The target was the late competence development protein, or possibly one domain of it, with this sequence: MIKNYMEVIVDDLFPTIIDEYMDICKCDKCIDDIKAIALNNLEPIYVVSEKGNMYAKSNELNVQFRTDVIKELTEAIEIVSQNPRH

Its binding site was a largely helical surface where hydrophobic side chains lay among polar and charged ones. Facing it was a 93-residue minibinder that started as: SRRLLKIYFKYVLSKLQEILDESDYLSNAEMRQLLKNILNNSQKFEDIIKKDKDASRIMSKMAKIIGKTSGKVKDEVKDLIKLAKKLIKKLSQ

The predicted pose of the binder on its target:
């Protein structure tokens, strides 16, 4: 099955990052909007499941991708929280 | 933003702690390379790091450690951890 590895990282980091925001809407629609905005600002990396594990093992690529996701996810949260569409 | 800087430096702190935890099994050169990976990716946050003196100090110290050819990196990583914890505490106020 083909998968965008950036979705895996976003889903992994999302709980930790969103917990820093206590005063924003966290409904399903806002969460979906946040993830969509973040993913659209991340270059996708399409992998099969076995190759996704290889990226997780590379320290240099792991740091690079997680740093990118932290930036884009936090920016997306701030966009959606200021203009909720619910 | 203040919140982005806090989130990023909590991540940086976790990576520094991983280096320290493994320091008995890593050479000084290997630890410098791991610090270099962190520093290179910090450029994505340069605009917010520049605005905070304490954040800038941490990154400048990291760059100096990477540029050295000798010395005990383990002790320098301990110092970076202390500075990162202080910054995160300041940003949590």

In the binder's first helix, Arg3 rested on target Tyr21, Leu4 on target Thr74, Ile7 on target Ile17 and Glu20, and Tyr11 on target Arg66 and Ile70, while Lys6 and Lys10 formed salt bridges with target Glu20. In its second helix, Asn37, Asn41, Lys44 and Phe45 followed the target from Asn59 to Lys71.

All structures and effects on binding were computed predictions, with none measured. Each step compared one swap in the binder with the reference, the best design up to that point.

The first step, Asn41→Ala, outperformed the starting design in silico and became the reference. The asparagine had lain against target Val63, Gln64 and Thr67. Alanine kept only Thr67, but binder Tyr8 now reached that threonine, and binder Lys44 traded a hydrogen bond to the backbone of target Gln64 for packing against Gln64 and Thr67. A smaller side chain probably let the helices settle closer.

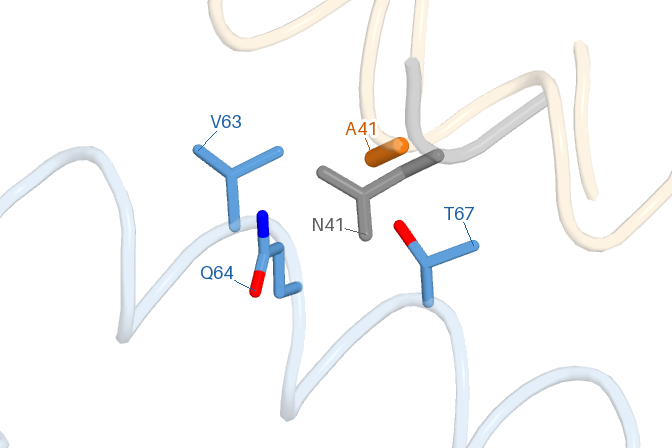
Asn41→Ala beside target Val63, Gln64 and Thr67, with the old side chain gray, the new one orange and target residues blue. In every panel, a dashed line is a polar contact in that particular model; the text goes by what most predictions agree on, which may be fewer bonds.

Lys44→Trp was far inferior by the score. The lysine had stretched along target Gln64, Thr67 and Asp68, pairing its charge with the aspartate. The tryptophan variant could not be placed reliably on the target, perhaps because a broad, neutral ring supplied neither the charge nor the flexibility. Lysine stayed.

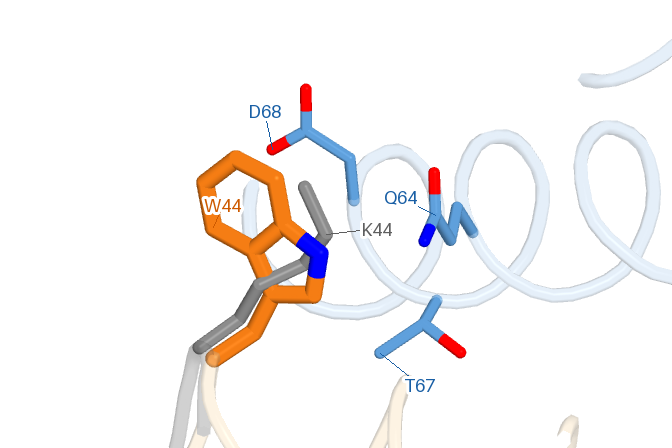
Lys44→Trp near target Gln64, Thr67 and Asp68.

In the first helix, Tyr11→Arg underperformed badly in silico and was dropped. The tyrosine had leaned on target Arg66 and Ile70, whereas arginine left the binding geometry uncertain. Losing a ring beside the isoleucine and bringing like charges together were both plausible causes.

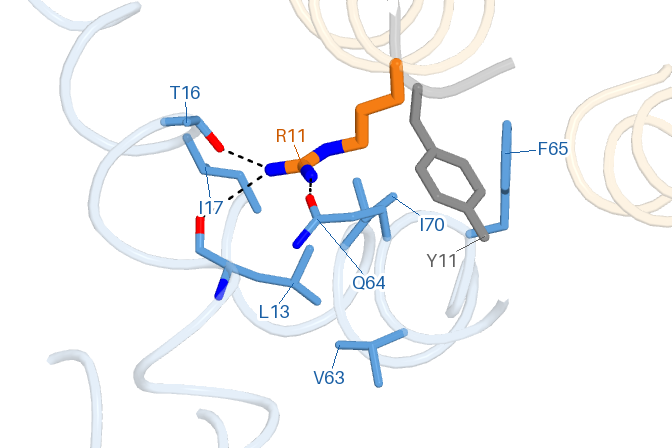
Tyr11→Arg among target residues including Ile17, Val63, Phe65 and Ile70.

Asp75→Lys scored about level with the reference and was not kept. This position in the binder's fourth helix made no lasting contact with the target in either form, which probably explains why its charge could be reversed.

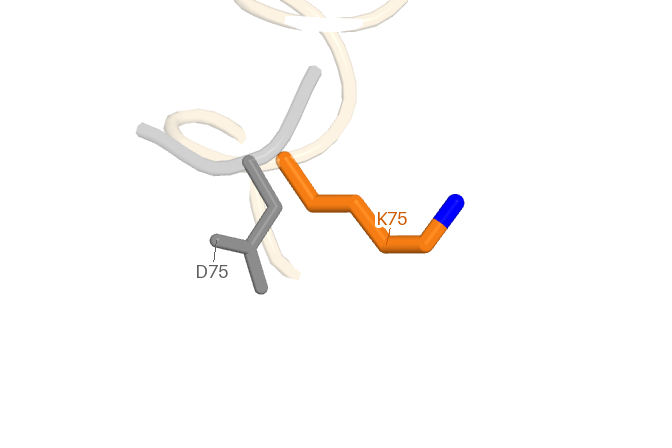
Asp75→Lys, with no target residue near enough to be drawn.

With Leu34→Arg, the design was far superior by the score and took over as the reference. Both side chains reached from the second helix to lie against target Asn59, and binder Lys44 actually lost its packing on target Gln64 and Thr67, so the contacts did not explain the gain. One possibility is that a positive charge suited the polar surface near target Glu60, although no salt bridge appeared.

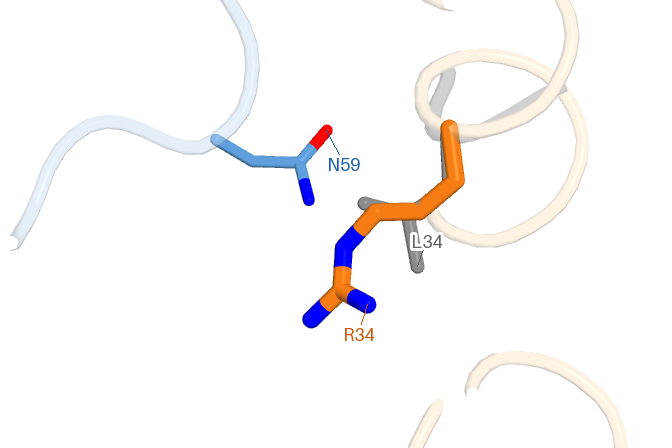
Leu34→Arg next to target Asn59.

At the same position, Arg34→His underperformed in silico, so arginine remained. Histidine stayed against target Asn59 and even hydrogen-bonded to it, while binder Lys10 lost its packing on target Glu20. The added bond apparently counted for less than arginine's length or charge.

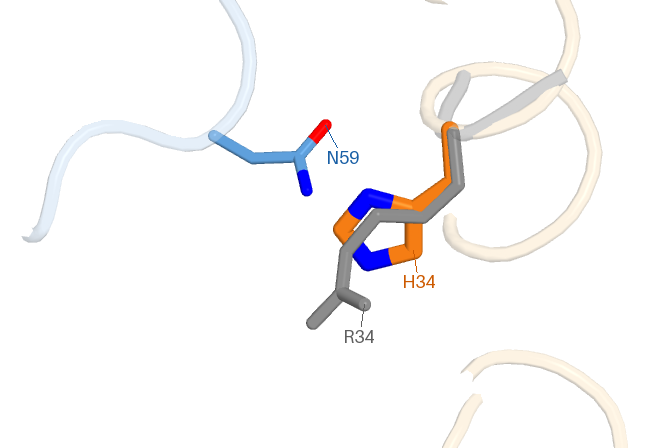
Arg34→His next to target Asn59.

Arg3→Asn made no real difference to the score, and the reference stood. Near the beginning of the first helix, asparagine met target Tyr21 as arginine had, suggesting that this contact needed neither a long chain nor a charge.

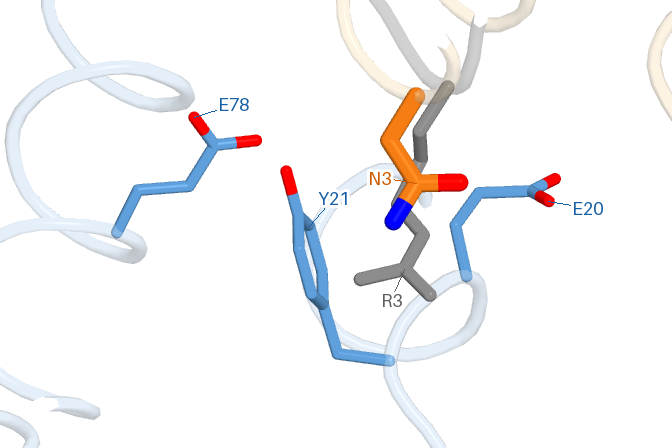
Arg3→Asn with target Glu20, Tyr21 and Glu78.

The next swap, Ile38→Lys, proved greatly inferior by the score and was discarded. The isoleucine, in the second helix, had only grazed target Val63, yet with lysine no dependable complex emerged. A charge may have been costly beside that valine, or the isoleucine may have supported the binder's own fold.

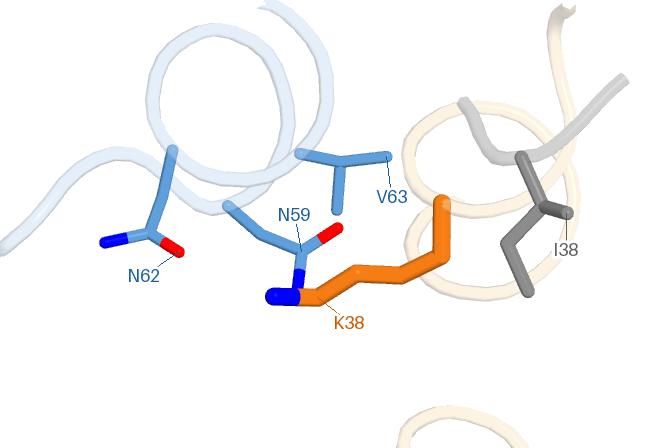
Ile38→Lys laid onto the earlier design's pose, near target Asn59, Asn62 and Val63.

Lys44→Arg roughly matched the reference in silico and was not adopted. Arginine preserved the salt bridge to target Asp68 and added packing on target Gln64 and Thr67, while binder Lys10 ceased to pack against target Glu20. Set beside the tryptophan result, this suggested that either long, positive side chain would serve.

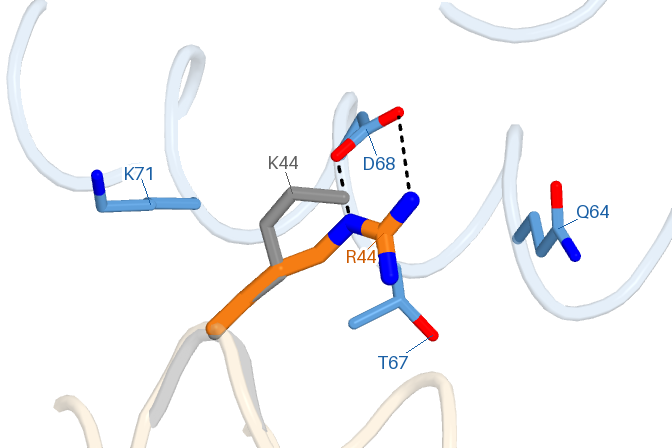
Lys44→Arg alongside target Gln64, Thr67, Asp68 and Lys71.

Ala41→His heavily underperformed in silico, leaving alanine in place. In the reference, its methyl group nestled against target Val63 and Thr67; with histidine, the binder found no convincing placement. Since alanine had also outperformed asparagine, limited room was the simplest reading.

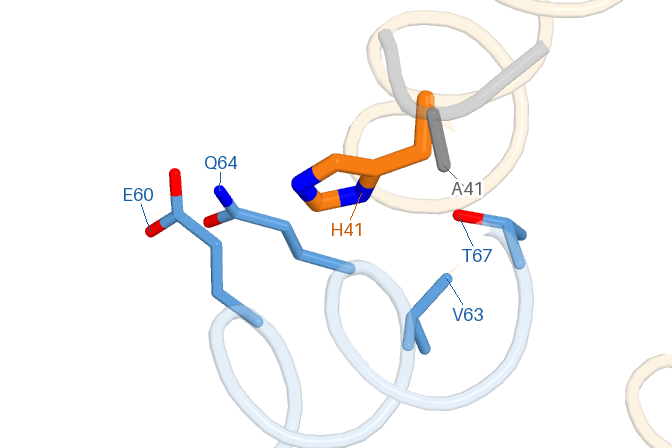
Ala41→His facing target Glu60, Val63, Gln64 and Thr67.

By the score, Lys10→Tyr was inferior, and it was set aside. The first-helix lysine had both packed against target Glu20 and formed a salt bridge with it, but tyrosine merely brushed that residue. Binder Lys44 regained its packing on target Gln64 and Thr67, which seemingly could not make up for the missing charge pair.

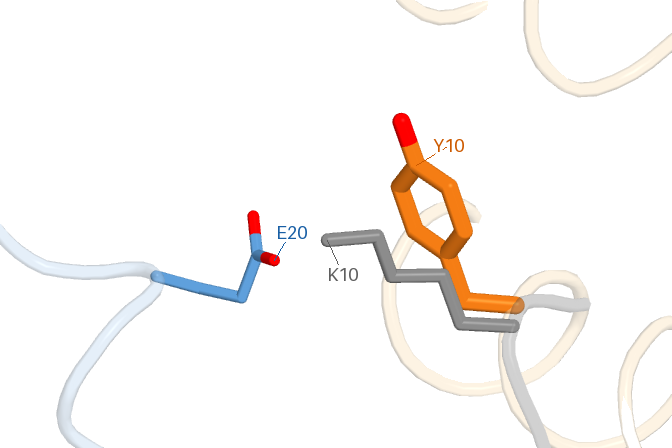
Lys10→Tyr opposite target Glu20.

Ile7→Leu underperformed by a wide margin in silico and was rejected. The isoleucine had fitted among target Ile17, Glu20 and Tyr21, and leucine exchanged Tyr21 for target Thr74. Elsewhere, packing was lost between binder Lys10 and target Glu20 and between binder Ala41 and target Val63, though binder Lys44 picked up target Gln64 and Thr67. Because the two isomers are alike in size and hydrophobicity, the likely issue was shape: isoleucine branches closer to the backbone.

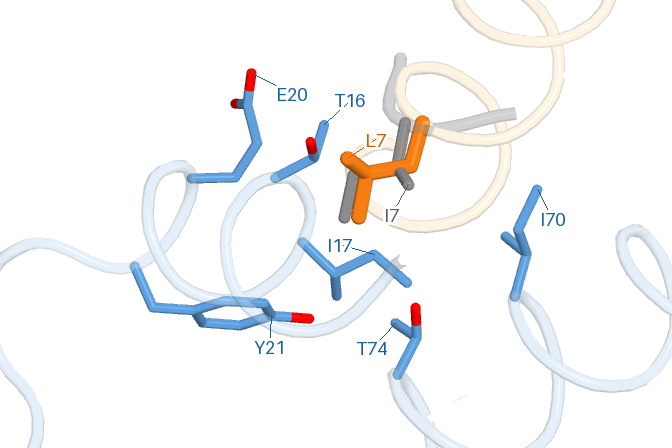
Ile7→Leu amid target residues including Ile17, Glu20, Tyr21 and Thr74.

One residue along, Tyr8→Ser was inferior by the score, so tyrosine was retained. It had rested on target Thr67, whereas serine only skimmed target Ile70. Binder Tyr11 took up contact with the threonine, and binder Lys10 lost its packing on target Glu20. Serine was probably too short to fill the space the ring had left.

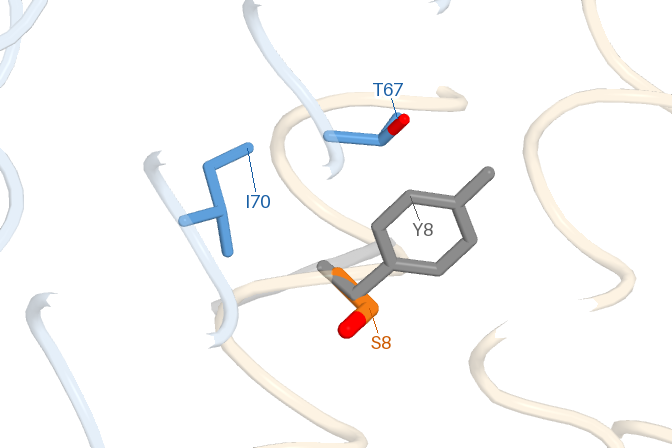
Tyr8→Ser near target Thr67 and Ile70.

Arg3→Leu performed on a par with the reference in silico and did not replace it. Leucine kept the contact with target Tyr21 and added target Glu20, and binder Lys44 touched target Thr67 again. With charged, polar and hydrophobic residues all faring alike, binder position 3 appeared permissive.

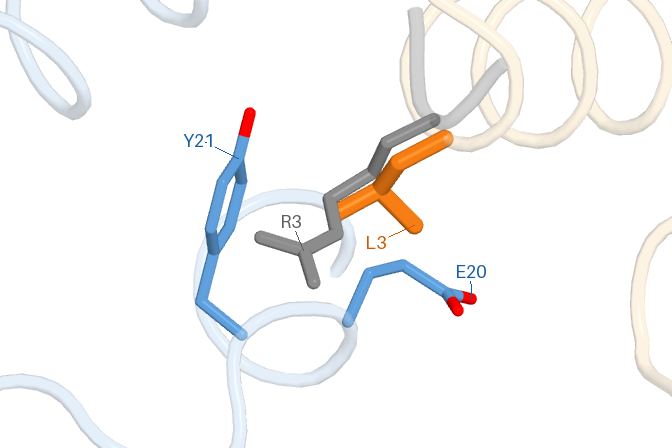
Arg3→Leu beside target Glu20 and Tyr21.

In the second helix, Asn37→Arg was far inferior by the score and went no further. The asparagine had hydrogen-bonded to target Asn59 while lying against target Glu60. Arginine kept only the Glu60 contact, and binder Arg34 also came away from Asn59. The short amide seemed to provide a geometry that a long cation could not, even next to an acidic residue.

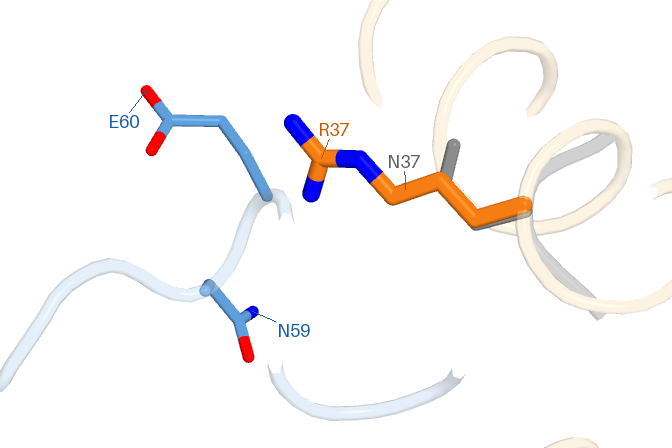
Asn37→Arg with target Asn59 and Glu60.

Arg34→Met underperformed in silico, and the reference was unchanged. Methionine lay against target Asn59 just as arginine had, while packing on target Glu20 passed from binder Lys10 to binder Arg3. Methionine is long and flexible but neutral, so this result, with those for leucine and histidine, pointed to arginine's charged tip as the likely asset.

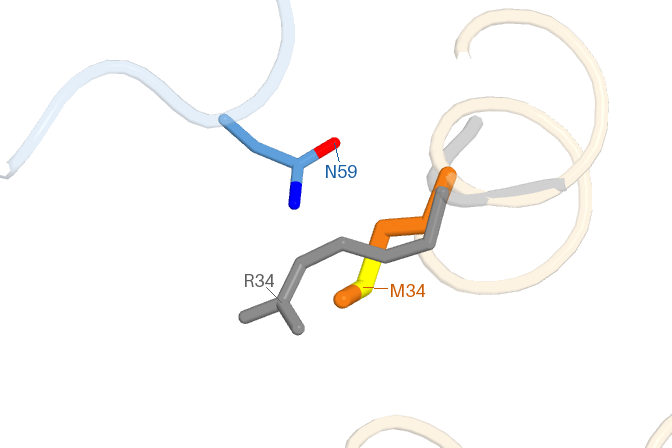
Arg34→Met next to target Asn59.

Leu4→Gln outperformed the reference in silico and was carried forward. Leucine had simply rested on target Thr74. Glutamine kept that contact, hydrogen-bonded to target Thr74 and Glu75, and packed against target Glu78. Binder Ser1 also gained a hydrogen bond to Glu78, binder Ile7 reached Thr74, and the backbone of binder Lys44 hydrogen-bonded to target Lys71. At target Glu20, binder Lys6 lost its salt bridge and binder Lys10 its packing. An amide, able to donate and accept hydrogen bonds, probably suited this polar patch better than a hydrocarbon.

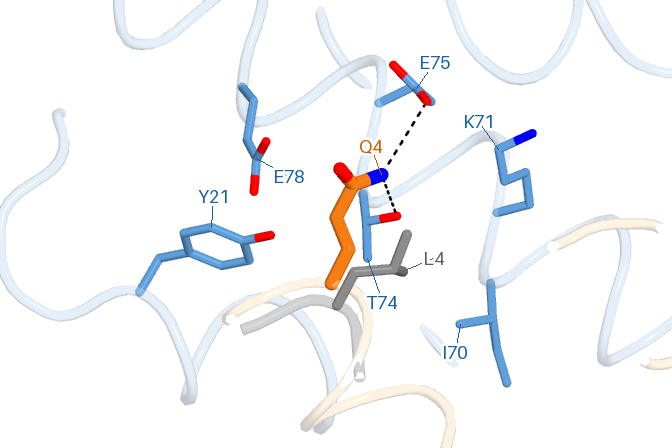
Leu4→Gln among target residues including Lys71, Thr74, Glu75 and Glu78.

Lys15→Gln left the score essentially unchanged and was not taken up. The first-helix lysine had made only glancing contact with target Asn62 and Val63, and glutamine did likewise with target Asn59 and Val63. Neither seemed engaged enough to matter.

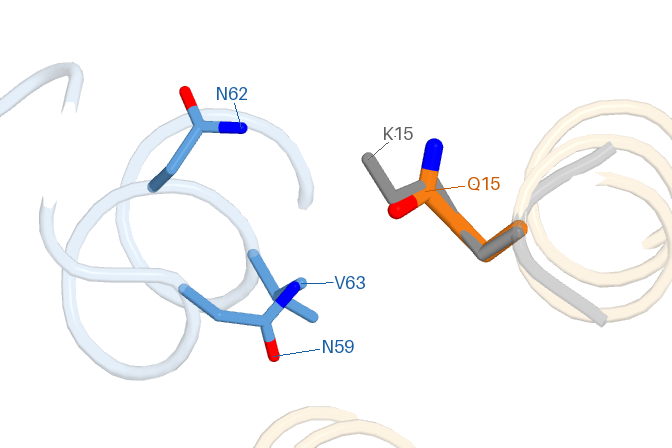
Lys15→Gln near target Asn59, Asn62 and Val63.

The best design of the series therefore carried Leu4→Gln/Leu34→Arg/Asn41→Ala. It was far superior to the start by the score, and its interface was predicted with confidence. Its sequence was: SRRQLKIYFKYVLSKLQEILDESDYLSNAEMRQRLKNILNASQKFEDIIKKDKDASRIMSKMAKIIGKTSGKVKDEVKDLIKLAKKLIKKLSQ

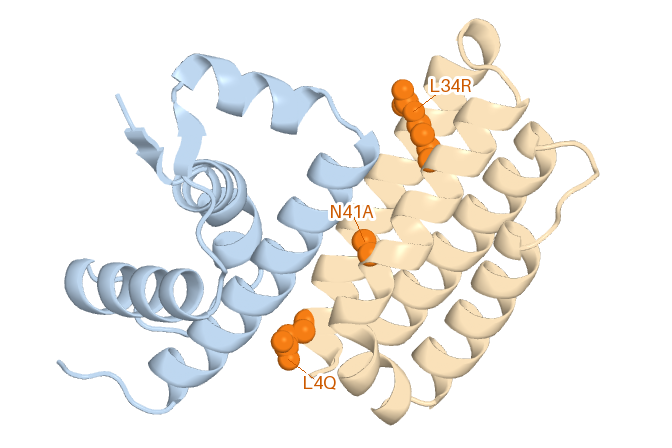
The whole final complex, with the target pale blue, the binder pale orange and the side chains that differ from the start as orange spheres.

Taken together, the predictions favored a binder with two helices fitted closely to this target. On the first, they favored a hydrogen-bonding Gln4 toward target Thr74, Glu75 and Glu78, the particular shape of Ile7 against target Ile17 and Tyr21, and a positive Lys10 beside target Glu20. Aromatic side chains were preferred at binder positions 8 and 11, over target Thr67, Arg66 and Ile70.

On the second helix, they favored Arg34 and the short amide of Asn37 at target Asn59, a hydrophobic Ile38 near target Val63, a small Ala41 against target Val63 and Thr67, and lysine or arginine at position 44 beside target Asp68. Binder Phe45 and Ile48 also met the target, around its Lys71, but were never varied, while binder positions 3, 15 and 75 tolerated the swaps tried. What the predictions disfavored most was a bulky residue at binder position 41, a large neutral ring at 44, altered branching at 7, and a long, positive side chain at 11, 37 or 38.